# Mutating a nanobody against a Massilia HMA domain-containing protein

The target is an HMA domain-containing protein from Massilia: MEHSLQLNAVLDQSSVDKMLGVLRTMPGIRTVEIAAGSSRVELRYDDDLTSPQEIDTTISRSGFPLLRRPARSGGCCGSCGGV

The starting nanobody, numbered sequentially along its chain: QVQLQESGGGLVQAGGSLRLSCAASERIESFYAIGWFRQGPGKEREFAAAITSDEDRTYYADSVKGRFTISRDNDKNTVYLQMNSLKPDDTAVYYCAAGDFWVRIGGRVFFYNAYWGQGTQVTVSS

Backbone model:
């Protein structure tokens, strides 16, 4: 599963090291990508072990303020796949 | 406990090709990521290429993109690095690595919980 985080600020090396230390404690993290000079983090994870909400919460609690994305309103989207 | 053994290194002239192999003592599907790092003279070890167990996704350092190709053969329990159009700057000890989790930050790549081979020397003469 893929998940994107948008941060308030561009990550420097010390901030990256702190974030990786936090992600290492989470089960189910598979890949972490951050482009040079970017404030966006791309993740792949195992949805049996964690969730986007857990990832966001853990990162925020560790001192990395996230930009709020527009809420994903499920609305009337017709996709009703079981979870 | 996991043993990785590299082979295929050697001396080659610029413009030439080599294929590196990495044989694993455990099934390579047991690792999410397996790939190659290299360390040139007087340089830090750097990422070269990786392949992941999901959908055979491949990743390359910018310095080797278009010249190196990573592949795997699950039946032979081996990962290959085909290196074409070699340049003197490609001279390095090439290490096979396998891990559960990999990270790219800018141009740097790390494997979480990585196992490493002993390395194979590749030398590109001009």
């Amino acid at each position: 599963m893929e998940h994107s985080l948008q941060l308030n600020a561009v990550l420097d090396q010390s901030s990256v090291d702190k974030m990786l230390g936090v992600l290492r404690t989470m089960p189910g993290i598979r890949t972490v990508e951050i482009a040079a000079g970017s404030s966006r983090v791309e993740l792949r994870y195992d949805d049996d072990l964690t969730s986007p909400q857990e990832i966001d919460t853990t990162i925020s609690r560790s001192g990395f303020p996230l930009l709020r994305r527009p809420a994903r309103s499920g609305g009337c989207c017709g996709s009703c796949g079981g979870v | 406990q996991v043993q990785l053994q590299e082979s295929g290194g050697g001396l080659v002239q610029a413009g030439g090709s080599l294929r590196l192999s990495c044989a694993a003592s455990e099934r390579i599907e047991s690792f999410y990521a397996i790939g190659w790092f290299r360390q040139g003279p007087g340089k830090e070890r750097e990422f070269a290429a990786a392949i992941t167990s999901d959908e055979d996704r491949t990743y390359y350092a910018d310095s080797v993109k278009g010249r190196f190709t990573i592949s795997r053969d699950n039946d032979k329990n081996t990962v290959y690095l085909q290196m074409n159009s070699l340049k003197p700057d490609d001279t390095a000890v090439y290490y096979c690595a396998a891990g559960d989790f990999w990270v790219r930050i800018g141009g740097r790549v790390f494997f979480y919980n990585a196992y490493w081979g002993q390395g194979t020397q590749v030398t590109v003469s001009s």

All structures and outcomes here are computed, with each effect judged by comparing predicted interfaces rather than by measurement.

## V103→Y

Does V103→Y in the binder's CDR3 affect binding? It seems to: predicted binding weakens. The valine rests against the target's hydrophobic L20 and V32. With tyrosine the complex cannot be modelled reliably, so there are no new contacts to explain the loss. The starting design remains the current lead.

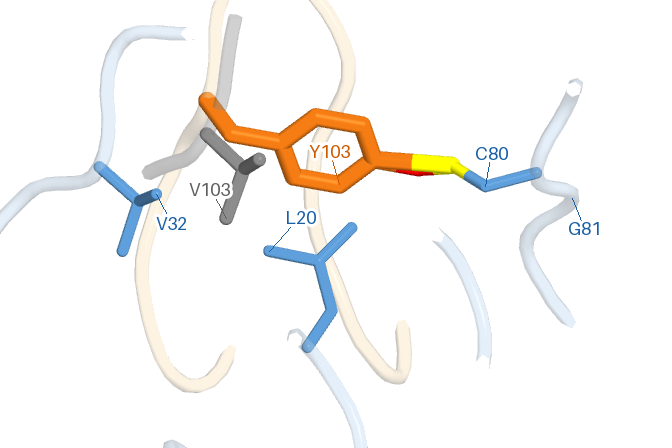
V103→Y near target L20 and V32, with the old side chain gray, the new one orange and target residues blue. The close-ups each come from a single predicted structure, whose polar contacts are dashed; only those that persist from model to model count as bonds in the text.

## Y59→D and Y112→V

Is Y59→D with Y112→V deleterious? No, the pair is predicted to be neutral. Binder position 59, in CDR2, makes no lasting contact with either side chain. In CDR3, valine meets target R24 as tyrosine did, and binder E55 gains a salt bridge to target R44 without evident benefit. Neither mutation is kept.

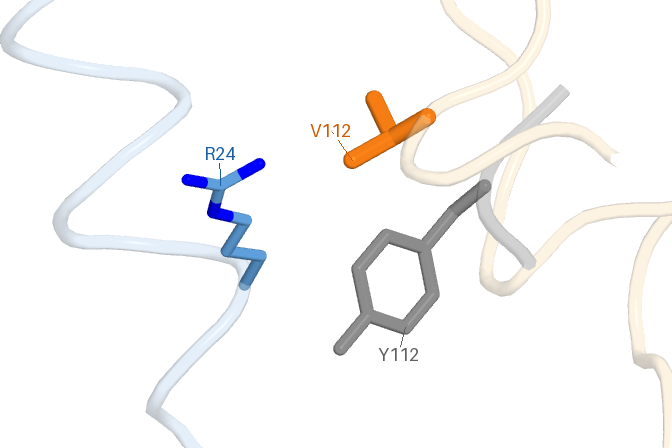
Y112→V beside target R24.

## W102→S and I105→Y

Would W102→S with I105→Y make a stronger or weaker binder? Weaker, by prediction. In CDR3, W102 forms backbone hydrogen bonds with target R30 and V32 and leans on T31, while I105 touches target V16. The variant has no dependable placement, and neither mutation can be blamed alone. Both are dropped.

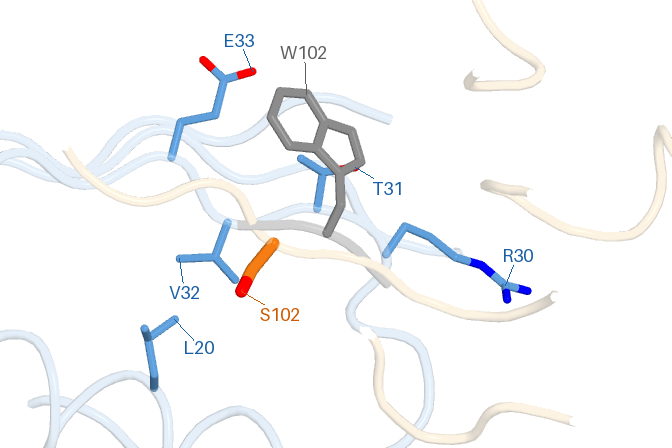
W102→S with target R30, T31, V32 and E33.

## F101→N

How would you rate F101→N? Most likely harmful to predicted binding, so it is discarded. This CDR3 phenylalanine lies against target R24, I29, R30 and V32. The variant's position is uncertain, but a small polar amide is plausibly a poor partner for those nonpolar side chains and arginine stems.

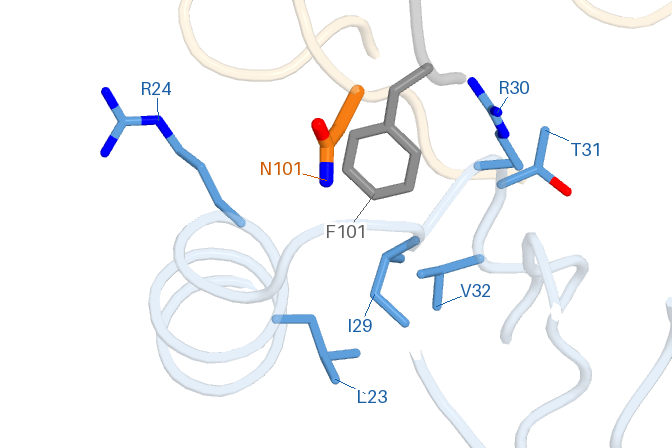
F101→N among target R24, I29, R30 and V32.

## Y59→H

What does Y59→H do to affinity? Nothing discernible in the prediction, although the variant's placement is doubtful. Binder Y59 has no persistent contact with the target, so there may be little to lose. The current lead stands.

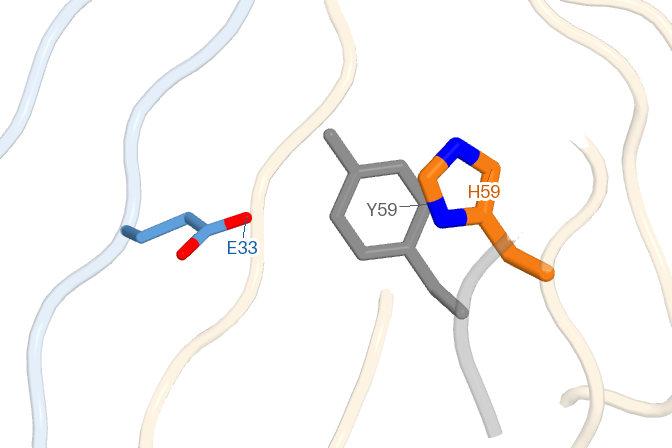
Y59→H shown with target E33.

## D100→N and V103→M

What verdict would you give D100→N with V103→M? Unfavourable; predicted binding goes down. In CDR3, D100 only grazes target R30, and V103 meets target L20 and V32. One mutation removes a charge and the other lengthens a hydrophobic side chain, but the unreliable model cannot separate their effects. Neither is kept.

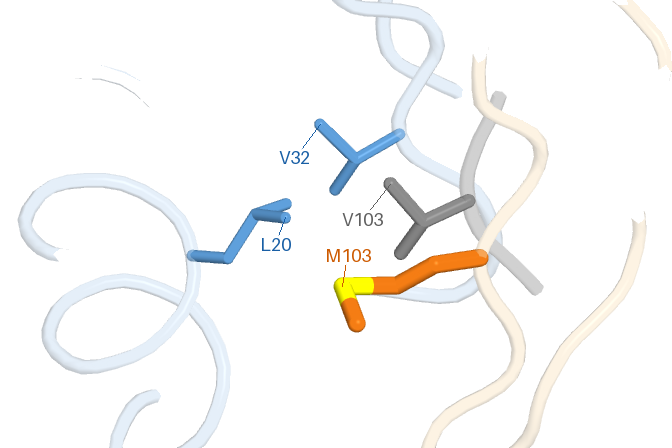
V103→M beside target L20 and V32.

## F101→L

Does F101→L affect binding? It seems to: predicted binding improves. Leucine keeps the contacts with target R24, I29 and R30, and trades V32 for T31. Binder N113 also gains a hydrogen bond to the backbone of target R24. A smaller side chain that is still hydrophobic may let the loop settle better. This variant becomes the current lead.

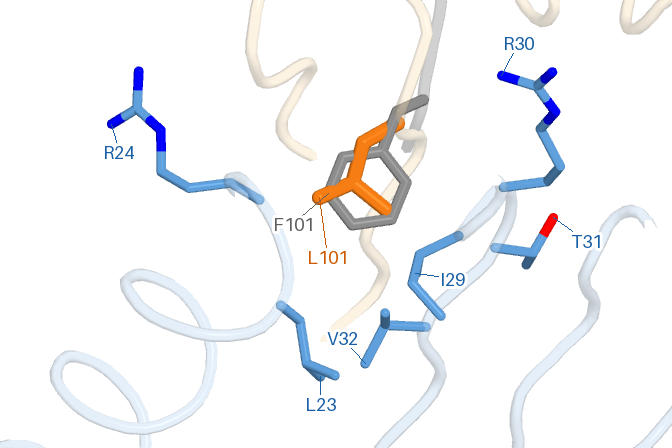
F101→L among target R24, I29, R30, T31 and V32.

## V103→Y with L101 in place

Is V103→Y deleterious in this setting? Yes, the predicted loss is large. Valine still touches target L20 and V32 in the current lead, while the tyrosine variant again yields no trustworthy arrangement. The cause stays unresolved, and valine is retained.

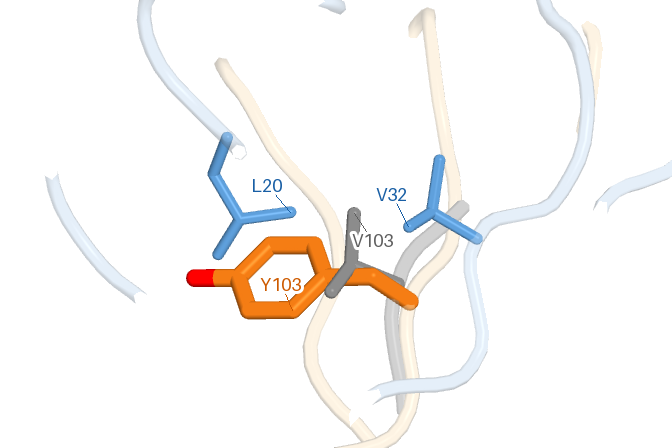
V103→Y beside target L20 and V32.

## Y32→D and Y112→D

Would Y32→D with Y112→D give a stronger or weaker binder? Much weaker, by prediction. Binder Y32, in CDR1, lies against target R30 and hydrogen-bonds to T31, while binder Y112 covers target L20 and R24. Aspartates might seem suited to nearby arginines, but they give up both rings' packing surface. The complex is too uncertain to apportion the loss, and both are rejected.

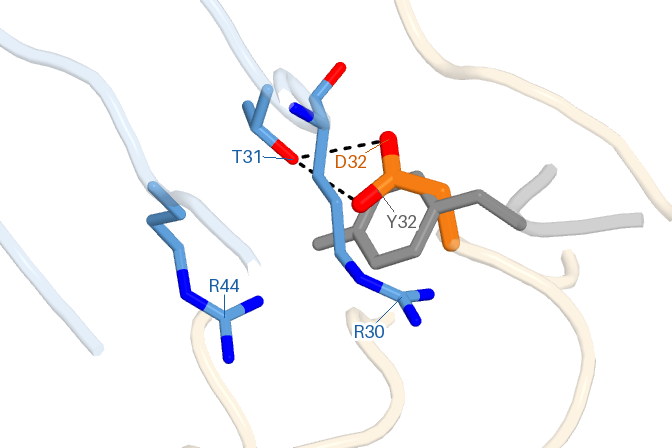
Y32→D near target R30, T31 and R44.

## Y32→M

How would you rate Y32→M? Most likely very harmful to predicted binding. Methionine offers neither a flat ring for target R30 nor a hydroxyl for target T31. With no reliable model of the variant this is an inference, but hydrophobic bulk alone seems insufficient. Tyrosine stays.

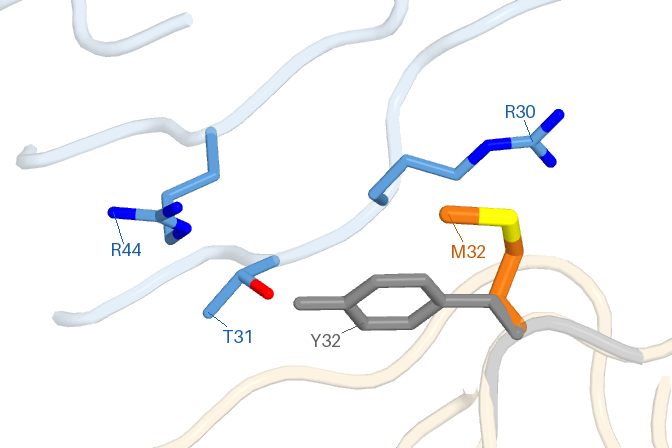
Y32→M near target R30, T31 and R44, with the variant overlaid on the earlier design's pose.

## W102→M

What does W102→M do to affinity? Predicted affinity increases. Methionine keeps the backbone hydrogen bonds to target R30 and V32 but sheds tryptophan's contacts with T31 and E33. Binder D100 gains a backbone hydrogen bond to target R30. This position seems to work mainly through its main chain, which a slimmer side chain may help to seat. The variant becomes the current lead.

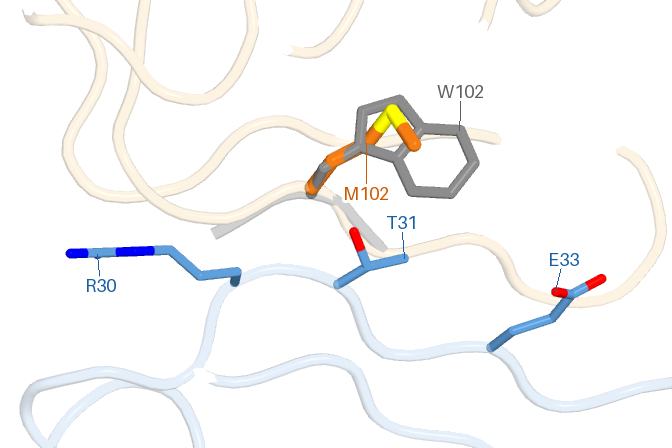
W102→M beside target R30, T31 and E33.

## Y32→N

What verdict would you give Y32→N? Unfavourable; predicted binding goes down. Asparagine touches and hydrogen-bonds to target R30, but loses tyrosine's packing and hydrogen bond with target T31. Binder D100 also loses its bond to R30. New contacts from binder R57 to target R44 and binder M102 to target T31 apparently do not compensate. Tyrosine's reach seems to matter, and it stays.

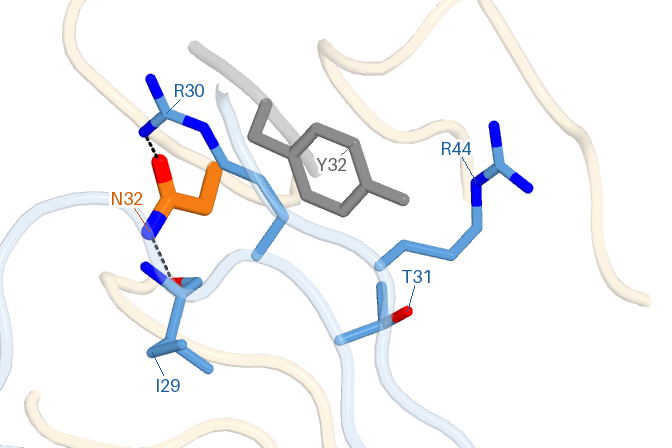
Y32→N near target R30, T31 and R44.

## R104→I

Does R104→I in CDR3 affect binding? It seems to: predicted binding improves, even though a salt bridge to target E33 disappears. Isoleucine still lies against E33 and preserves the backbone hydrogen bonds to target V32 and I34. Elsewhere, binder R57 gains contact with target R44, and binder V103 loses target V32. Beta-branched residues favor extended strands, so isoleucine may steady this backbone pairing. The variant becomes the current lead.

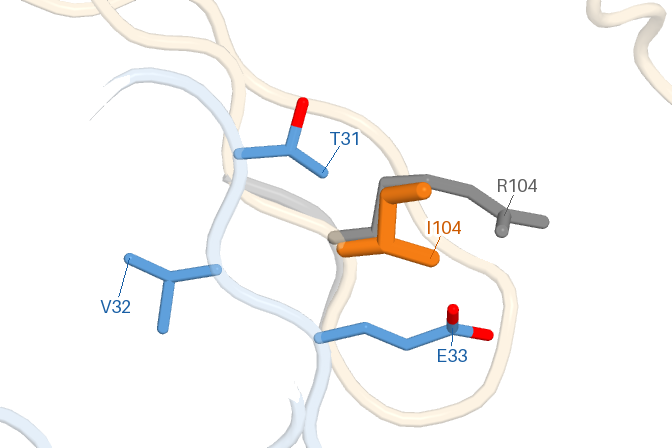
R104→I beside target T31, V32 and E33.

## D54→E and V103→Y

Is D54→E with V103→Y deleterious? No, it is predicted to be advantageous, and both mutations join the current lead. In CDR2, the longer glutamate keeps the salt bridge to target R44, adds packing against it and hydrogen-bonds to the backbone of target M1. Y103 touches target L20 and V32, where valine had come to touch only L20. Binder I104 gains target T31, and binder I105 gains target L20 and I34.

Tyrosine at 103 fared badly in earlier backgrounds, so its effect appears to depend on context. The altered neighbors at 102 and 104 may accommodate it, or E54 may supply the gain; no variant separates these possibilities.

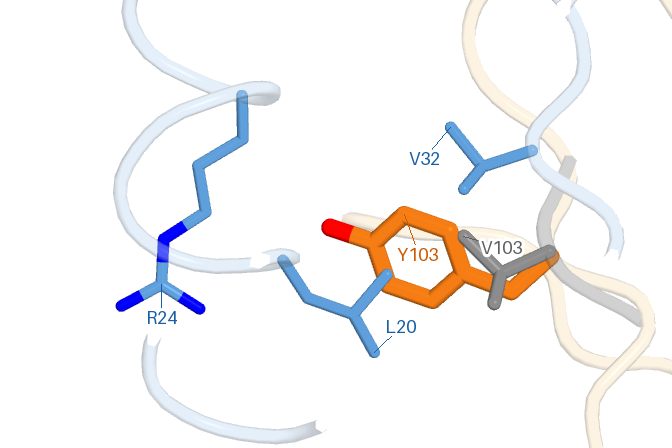
V103→Y near target L20, R24 and V32.

## Y32→N and I104→R

Would Y32→N with I104→R make a stronger or weaker binder? Much weaker, by prediction. Binder N32 hydrogen-bonds to target R30 instead of T31. Binder R104 keeps the backbone bonds and the E33 contact, but loses T31 and shows no salt bridge. Binder M102 loses its backbone bond to target R30, and binder I105 leaves target L20 and I34.

New contacts from binder E54 to target R30 and binder L101 to target V32 do not rescue the variant. Both mutations go against earlier single comparisons, so both plausibly contribute. Neither is kept.

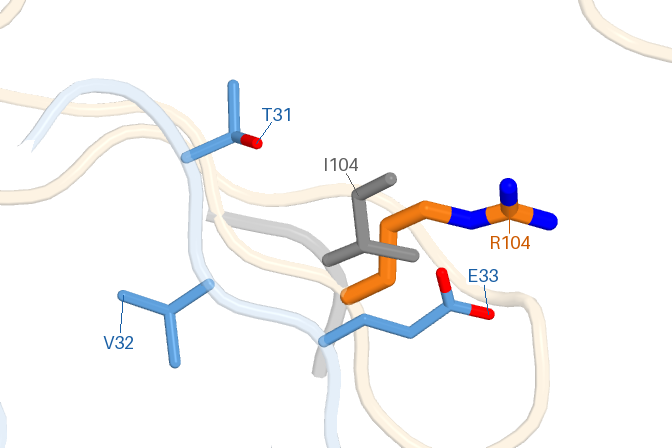
I104→R beside target T31, V32 and E33.

## L101→W

How would you rate L101→W? Most likely very harmful to predicted binding. Tryptophan retains target R24, I29 and R30 and adds L20 and V32, while binder I104 loses target T31. Touching more residues need not mean fitting better: the large ring may push the loop out of its preferred seat. Leucine stays.

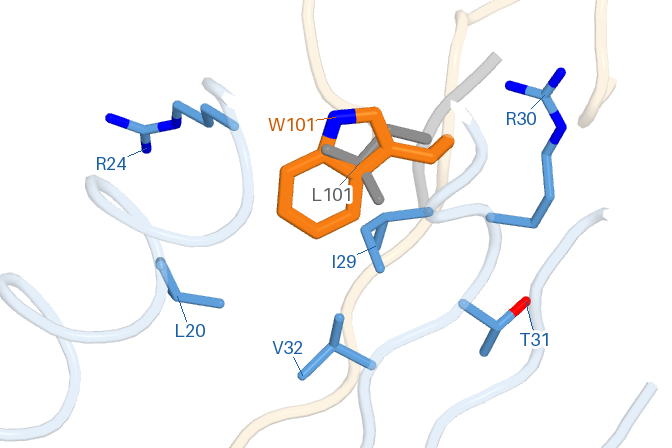
L101→W among target L20, R24, I29, R30 and V32.

## The resulting design

The best design carries D54→E, F101→L, W102→M, V103→Y and R104→I. It has a confidently modelled interface and is predicted to bind far better than the start.

Its sequence is: QVQLQESGGGLVQAGGSLRLSCAASERIESFYAIGWFRQGPGKEREFAAAITSEEDRTYYADSVKGRFTISRDNDKNTVYLQMNSLKPDDTAVYYCAAGDLMYIIGGRVFFYNAYWGQGTQVTVSS

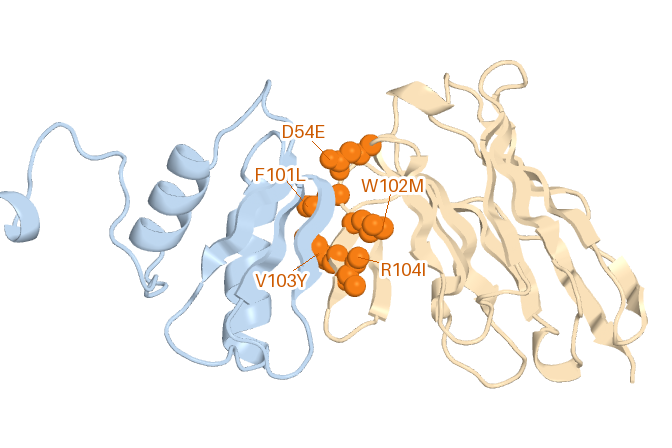
The whole final complex, with the target pale blue, the binder pale orange and the side chains that differ from the start as orange spheres.

## What this target wants from a binder

The predictions favor a CDR3 that pairs with the target's strand, with backbone hydrogen bonds from binder 102, 104 and 106 to target R30, V32 and I34. Methionine is preferred to tryptophan at 102, and isoleucine to arginine at 104, even at the cost of a salt bridge.

Beside that strand, they favor hydrophobic cover: medium-sized leucine at binder 101 against target R24, I29 and R30, and isoleucine at 105 against target V16, L20 and I34. Tyrosine at 103 covers target L20 and V32, but is supported only alongside E54, M102 and I104.

At the edges, they favor binder Y32 for target R30 and T31, and an acidic residue at 54 for target R44. Binder Y112 meets target R24, though valine seems tolerated there, and position 59 appears to matter little.

The predictions argue against replacing binder Y32, putting a small polar or very bulky residue at 101, and assuming that a mutation behaves the same way once its neighbors change.